Scientist: What is the target?

Colleague: It is a demethylmenaquinone methyltransferase from Betaproteobacteria, or possibly one domain of it. The site combines a helix, exposed strands and nearby loops.

Scientist: We start with a 66-residue minibinder.

The target sequence is: MTVHDQPYRQSSLLRLSYSLIAPLYDAVIERPMRRARQQSLRALPTDASKRVLISGVGTGLDLPWLPAMHHYTALDFNPAMLARAKPRSEKMGVQFVLGDSMALPFPNEHFDHVILHLIVAVVPEPQRCLSEAARVLKPGGTIILFDKFLQPQQRAPMRRLFNVVTRCFATRMDVVFEEVLRSTPELEVLSDTPMLGSGWFRGILLRKSADQSLN

The starting binder is: MERTVDFEYDGRDYRLTMRLEIIEDEIWEVYTLERDGKPVLVMMIPFNGNFEENARKVLDTYGIDL

Predicted structure:
């Protein structure tokens, strides 16, 4: 019976899903993610030129939305990512550094601002990533953080189990921001804004205390 | 091609080495700064041949003011 030669039953449903999903994906995923990046980056001041670190720049999806007046240092561990970021940097000065966000190759108190977009939940040791950003940050400087985090009361065992598997895919599903922050007490939260996924993605602005430099 | 400059800063011995590398089908100048024989910074700069200008960028990025 040739009518029943349909490997398509799941395929047909899947093809219908793809036809309906493509416009929804743009509206539900891609555009909101871009807007969240833009909103997070509005925390950068535009009244004076500053020294800004982008820790974990990847292919440079943030670069088009950055104020051009600042001196940017863009760090990634992968040289191919830095090379792919170059076209997005053509309208501003960006210095590309090959390095590890958990061991930044910069002196203490070197940058006015540090951008941590979608990097803290990716690295093996989120606490190290945050503490290094704080180390290279000047007193009174800010960290502009955008990432996905597990809420403190969300202790679903399935998510914890799934994170063991997803380490092989270089992302973590069980990072709790409040636990990561405990390792870096010189940072204070200035704002914490839910962005996507009912607060799974958060835009967080942190400031390094100037009072710790007083004795 | 490789270019190397040795200098002293703040009581430490530095070496800056540039090598040309092809990354994603483009030529890059890859700068390695060493302090007392240990790598401390690696920068990638699109090939322009301006070694002196690029070296100043590397030093400024690391925090050396010469």
């Amino acid at each position: 019976m040739t009518v029943h030669d349909q490997p398509y039953r799941q395929s047909s449903l899947l093809r219908l899903s793809y036809s309906l999903i493509a416009p929804l994906y743009d509206a539900v995923i891609e555009r909101p993610m871009r807007r969240a990046r833009q909103q997070s980056l509005r925390a950068l001041p535009t009244d004076a030129s500053k020294r800004v670190l982008i820790s974990g720049v990847g292919t440079g999806l943030d670069l088009p939305w950055l104020p051009a007046m600042h001196h940017y240092t863009a760090l990634d561990f992968n040289p191919a990512m830095l090379a792919r970021a170059k076209p997005r940097s053509e309208k501003m000065g960006v210095q590309f550094v090959l390095g590890d966000s958990m061991a930044l190759p910069f002196p203490n108190e070197h940058f006015d601002h540090v951008i941590l977009h979608l990097i803290v939940a990716v690295v093996p040791e989120p606490q190290r990533c945050l503490s290094e950003a704080a180390r290279v940050l000047k007193p009174g400087g800010t960290i502009i953080l955008f990432d996905k985090f597990l809420q403190p009361q969300q202790r679903a065992p399935m998510r914890r189990l799934f994170n063991v598997v997803t380490r092989c895919f270089a992302t973590r599903m069980d990072v709790v921001f409040e636990e990561v922050l405990r390792s870096t007490p010189e940072l204070e939260v200035l704002s914490d804004t839910p962005m996507l996924g009912s607060g799974w993605f958060r835009g967080i602005l942190l400031r390094k205390s100037a009072d710790q430099s007083l004795n | 091609m490789e270019r190397t400059v040795d200098f002293e800063y703040d009581g430490r011995d530095y070496r800056l080495t540039m090598r040309l590398e092809i990354i994603e089908d483009e030529i890059w100048e890859v700068y390695t700064l060493e302090r007392d024989g240990k790598p401390v910074l690696v920068m990638m700069i699109p090939f322009n041949g301006n070694f002196e200008e690029n070296a100043r960028k590397v030093l400024d990025t690391y925090g050396i003011d010469l």

How do they meet?

Colleague: The binder's fourth strand pairs with the target's backbone at Phe96 and Leu98. On one side, binder side chains meet the target helix around Pro79 to Lys86, while on the other, the binder's helix reaches the target's Arg51, Gln95 and His110. All structures and binding effects here are computational predictions, with no experimental measurements behind them. Each variant is made from, and compared with, the incumbent, the best design so far.

Scientist: What does Glu26→Leu + Leu41→Arg do? The binder's Glu26 forms a salt bridge with the target's Lys86, and Leu41 rests against the target's Val97 and Pro105.

Colleague: Predicted affinity decreases sharply, and no reliable binding arrangement emerges. Leucine cannot form the salt bridge, and arginine brings a charge to a nonpolar patch. Either could be responsible.

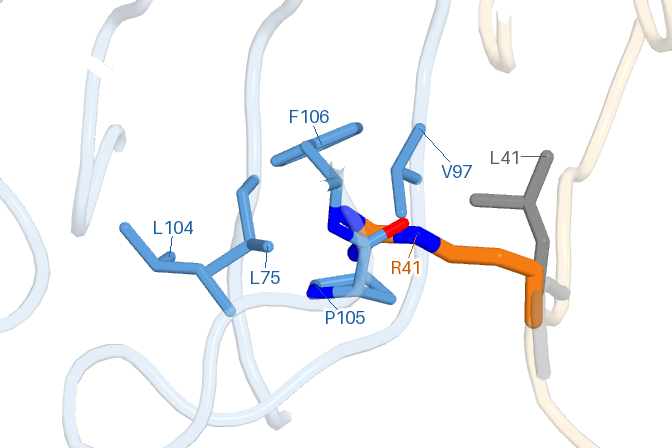
Close-up of Leu41→Arg near the target's Val97, Pro105 and Phe106, with the old side chain gray, the new one orange and target residues blue. Only one of the repeated predictions is pictured each time, with dashes for its possible hydrogen bonds; only those that persist from model to model count as bonds in the text.

Scientist: How about Ile23→Arg + Glu26→Lys? Ile23, on the binder's second strand, touches the target's Pro79, and Glu26 pairs with Lys86.

Colleague: This variant comes out behind in the prediction, with its placement uncertain. Lysine may repel the target's Lys86, and arginine may be a poor partner for a proline ring, but their effects cannot be separated.

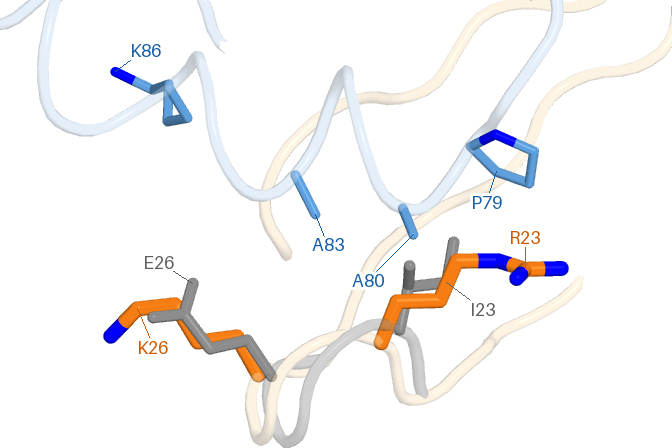
Close-up of Ile23→Arg + Glu26→Lys with the target's Pro79, Ala80, Ala83 and Lys86.

Scientist: And Ile23→Lys alone, at that same contact with Pro79?

Colleague: It is a large predicted loss, without a dependable model of the complex. A flexible, charged chain probably covers the proline less well than isoleucine does. Nothing in the contacts explains why the preceding double mutation suffers less.

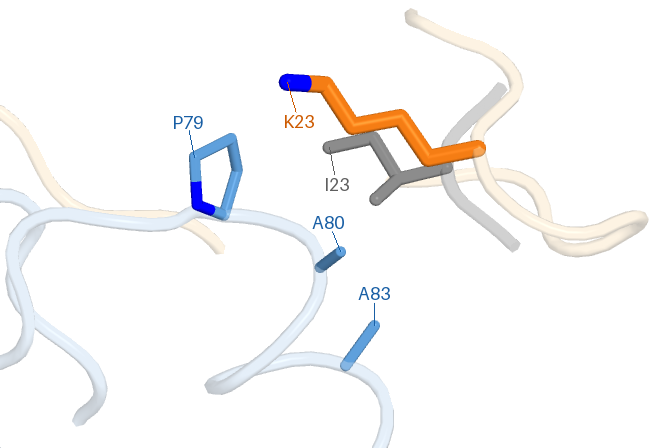
Close-up of Ile23→Lys beside the target's Pro79, Ala80 and Ala83.

Scientist: Trp28, on the binder's third strand, lies against the target's Ala83 and Lys86. What happens with Trp28→Tyr?

Colleague: It is predicted to destabilize the complex severely, and the binder has no clear position. Being aromatic is apparently not enough. Tryptophan's broader ring system may be needed to cover the alanine and the hydrocarbon part of the lysine.

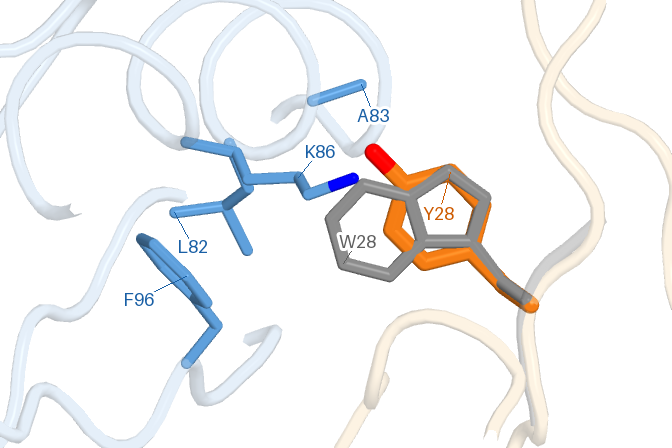
Close-up of Trp28→Tyr among the target's Leu82, Ala83, Lys86 and Phe96.

Scientist: Consider Glu26→Lys + Thr61→Phe. Glu26 has its salt bridge, and Thr61, in the binder's helix, makes a hydrogen bond involving backbone with the target's His110.

Colleague: The variant is far inferior by the score, and its docking is unresolved. The charge reversal opposite Lys86 may hurt, and a phenyl ring may crowd the approach to His110. Neither mutation can be blamed individually.

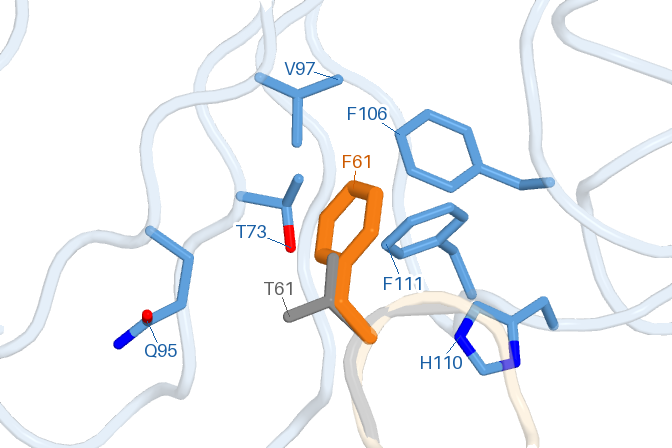
Close-up of Thr61→Phe near the target's Val97, Phe106 and His110.

Scientist: What about Trp28→Arg + Asp60→Asn? Trp28 covers Ala83 and Lys86, while the binder's Asp60 forms a salt bridge with the target's Arg51.

Colleague: Predicted affinity decreases steeply, leaving no trustworthy contacts to inspect. Arginine replaces a broad ring with a positive charge near Lys86, and asparagine lacks the charge that attracts Arg51. The tyrosine result makes position 28 a suspect, but the contribution of Asp60 remains unknown.

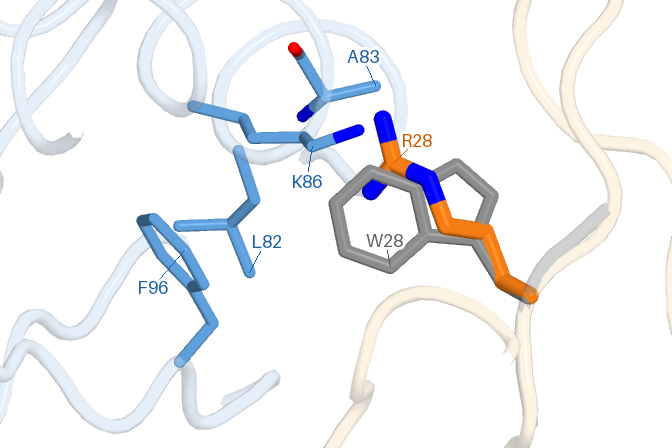
Close-up of Trp28→Arg with the target's Leu82, Ala83, Lys86 and Phe96.

Scientist: Take Val42→Trp + Met44→Glu, in the binder's pairing strand. Val42 touches the target's Leu98 and hydrogen-bonds to it, backbone to backbone. Met44 bonds likewise to Phe96, and its side chain meets Pro79 and Leu82.

Colleague: The pair comes out far behind in the prediction, with no convincing fit. Tryptophan may be too bulky to let the strands meet, and glutamate would put a charge against nonpolar residues. Either could disrupt the pairing.

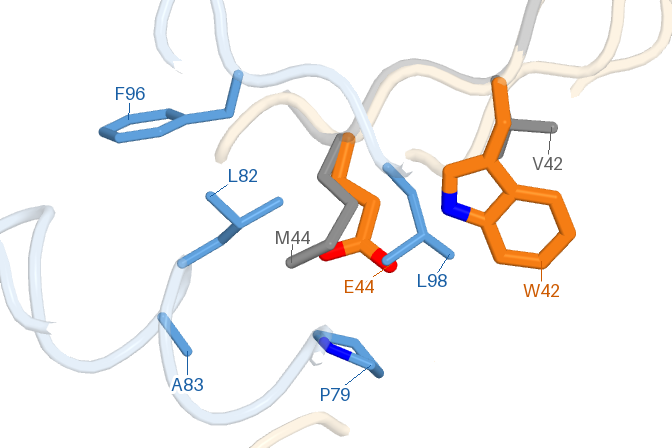
Close-up of Val42→Trp + Met44→Glu facing the target's Pro79, Leu82, Phe96 and Leu98.

Scientist: How does Leu41→Phe fare, where leucine contacts the target's Val97 and Pro105?

Colleague: The predicted loss is large, and the binding geometry is uncertain. Both side chains are hydrophobic, so shape is the likelier issue: a flat, rigid ring may not fit where branched leucine does.

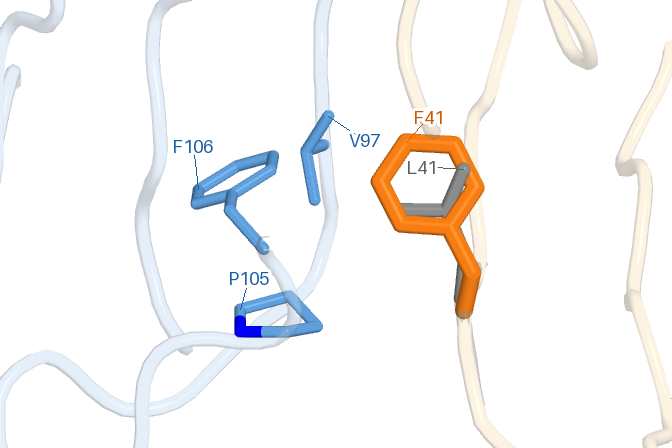
Close-up of Leu41→Phe near the target's Val97, Pro105 and Phe106.

Scientist: The binder's Met43 lies across the target's Gln95 and Val97. What does Met43→Phe do?

Colleague: It is predicted to destabilize the complex greatly, and no credible arrangement is found. The space beside the paired strands may suit a slim, flexible chain better than a ring.

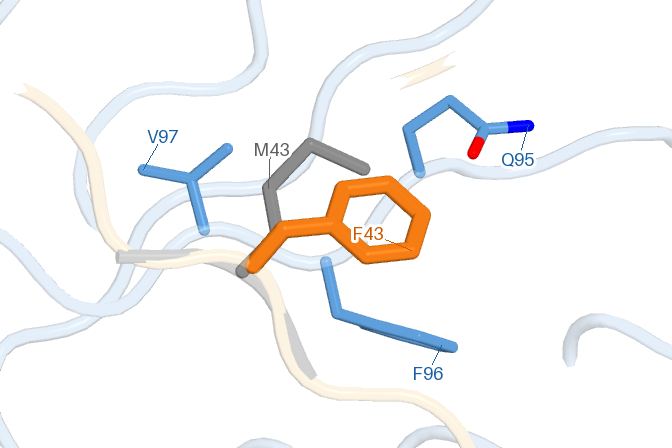
Close-up of Met43→Phe alongside the target's Gln95, Phe96 and Val97.

Scientist: What of Glu24→Pro + Val42→Ile? Glu24, in a binder loop, contacts the target's Ala80 and Ala83 and forms a salt bridge with Arg84. Val42 pairs with and touches Leu98.

Colleague: Predicted affinity increases, and this variant becomes the incumbent. Pro24 only grazes Ala83 and gives up the salt bridge, while Ile42 keeps both the backbone bond and the packing at Leu98. Proline may stiffen the loop, and isoleucine may fill a little more space while still suiting a strand. The credit cannot be divided, but the Arg84 salt bridge appears dispensable here.

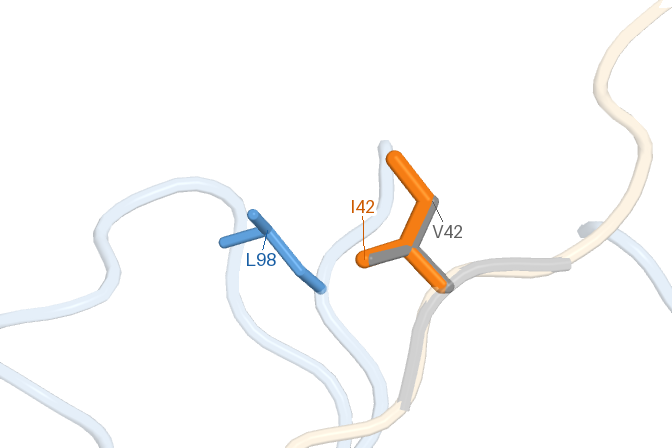
Close-up of Val42→Ile beside the target's Leu98.

Scientist: On that background, what does Thr61→Trp do at the hydrogen bond to the target's His110?

Colleague: It is markedly inferior by the score, with no secure placement. A bond through backbone need not depend on the side chain, but a large ring could push the binder's helix out of reach. Such crowding would also fit the earlier variant with phenylalanine here.

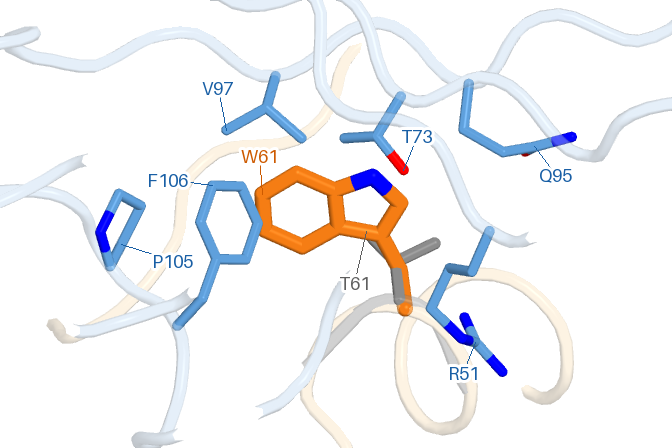
Close-up of Thr61→Trp near the target's Arg51, Thr73, Val97 and Phe106.

Scientist: And Met44→Ser? Methionine reaches the target's Pro79 and Leu82, with its backbone bonded to Phe96.

Colleague: Predicted affinity decreases substantially, and the complex is poorly defined. Serine has the same backbone groups, but is probably too short and polar to fill that space. Together with the glutamate variant, this suggests a need for a long nonpolar side chain.

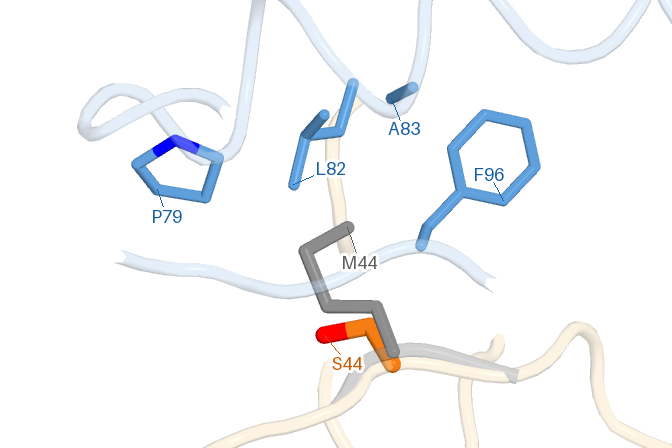
Close-up of Met44→Ser with the target's Pro79, Leu82, Ala83 and Phe96.

Scientist: Lys57, in the binder's helix, leans on the target's Gln95. What happens with Lys57→Thr?

Colleague: That is a predicted gain, so Thr57 joins Pro24 and Ile42 in the incumbent. Threonine still touches Gln95, and the contacts alone do not explain the difference. A shorter chain may be easier to hold in place, or losing a positive charge may help near the target's Arg51.

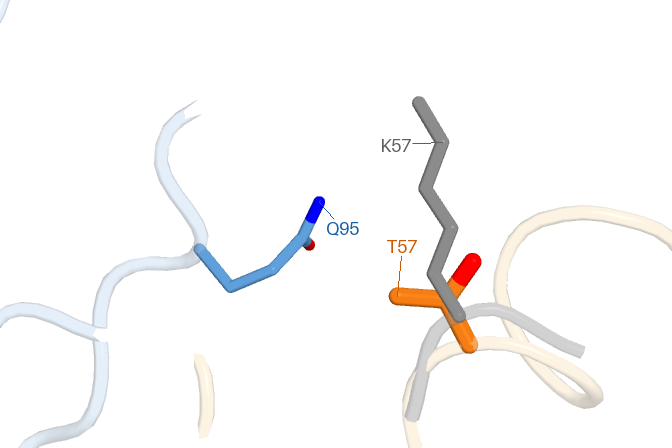
Close-up of Lys57→Thr next to the target's Gln95.

Scientist: What does Leu41→Phe do in this incumbent, at the contact with the target's Val97 and Pro105?

Colleague: It again comes out far behind in the prediction, with no reliable binding mode. Seeing this on both backgrounds strengthens the inference that the patch needs leucine's shape as well as its nonpolar character.

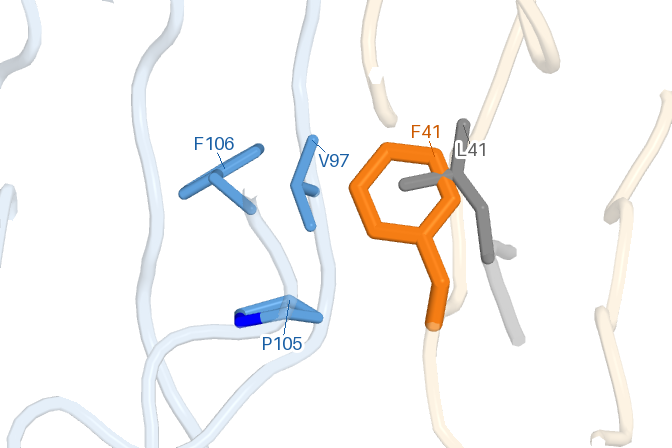
Close-up of Leu41→Phe with the target's Val97, Pro105 and Phe106.

Scientist: How about Ile23→Val, where isoleucine meets the target's Pro79?

Colleague: The result is a large predicted loss. Valine makes only glancing contact with Pro79, Ala80 and Ala83. It is just one carbon smaller, but that reach seems to matter. With the lysine and arginine variants, this suggests the position needs both enough length and a nonpolar tip.

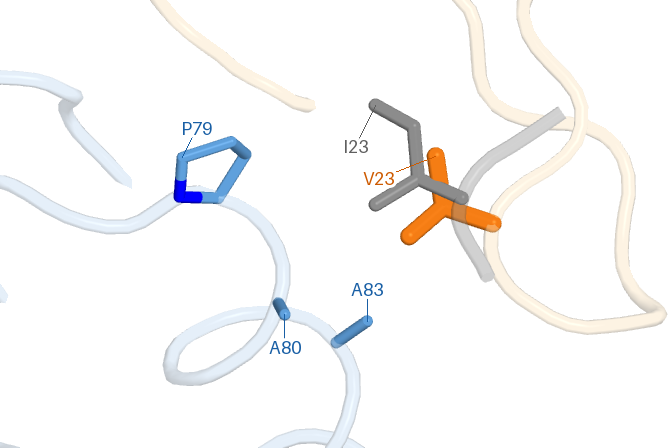
Close-up of Ile23→Val facing the target's Pro79, Ala80 and Ala83.

Scientist: What does Met43→Gln do, where methionine contacts the target's Gln95 and Val97?

Colleague: It is predicted to stabilize the complex and is carried forward. The binder's Gln43 keeps the packing against Val97 and now forms a hydrogen bond with Gln95. Unlike phenylalanine, glutamine is about as slender as methionine, so it probably fits the same space while offering a polar partner.

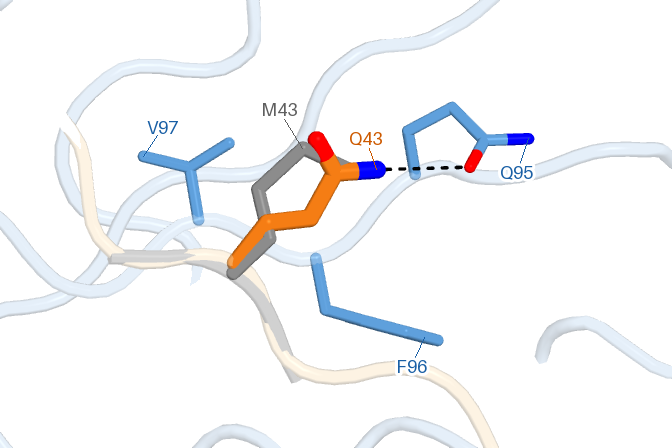
Close-up of Met43→Gln beside the target's Gln95, Phe96 and Val97.

Scientist: Which design is best overall?

Colleague: The one carrying Glu24→Pro + Val42→Ile + Met43→Gln + Lys57→Thr. It is far superior to the start by the score, and its interface is modelled with confidence. In that model, the binder's Trp28 also touches the target's Phe96, and its Tyr62 rests on Pro105.

Its sequence is: MERTVDFEYDGRDYRLTMRLEIIPDEIWEVYTLERDGKPVLIQMIPFNGNFEENARTVLDTYGIDL

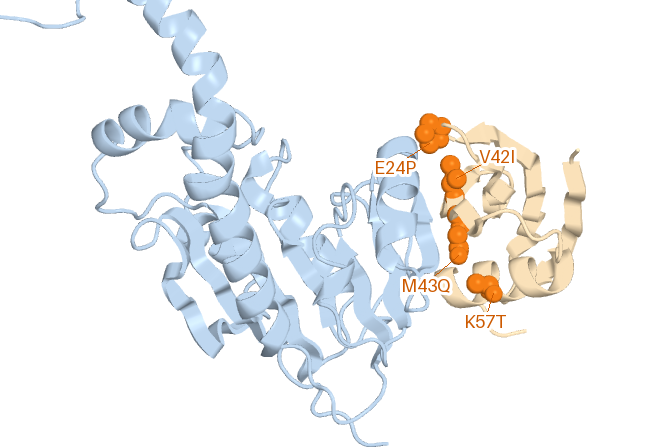
The whole final complex, with the target pale blue, the binder pale orange and side chains that differ from the start shown as orange spheres.

Scientist: So what does this target want from a binder?

Colleague: The predictions favor a strand paired with the target's Phe96 and Leu98, supported by closely fitted nonpolar side chains. On the binder, that means Ile23 against Pro79, Trp28 over Ala83 and Lys86, Leu41 on Val97 and Pro105, and Met44 reaching Pro79 and Leu82. Even conservative swaps at 23, 28 and 41 bring large predicted losses.

Near the target's Gln95, the predictions favor a slim hydrogen-bonding glutamine at binder position 43 and a short threonine at 57. Pro24 and Ile42 are favored as a pair. The best design also retains the binder's Glu26 and Asp60, opposite the target's Lys86 and Arg51, though neither is tested alone, and a small Thr61 by His110.

The predictions argue against aromatic rings at binder positions 41, 43 and 61, shorter side chains at 23 and 44, and charges placed against the target's nonpolar patches.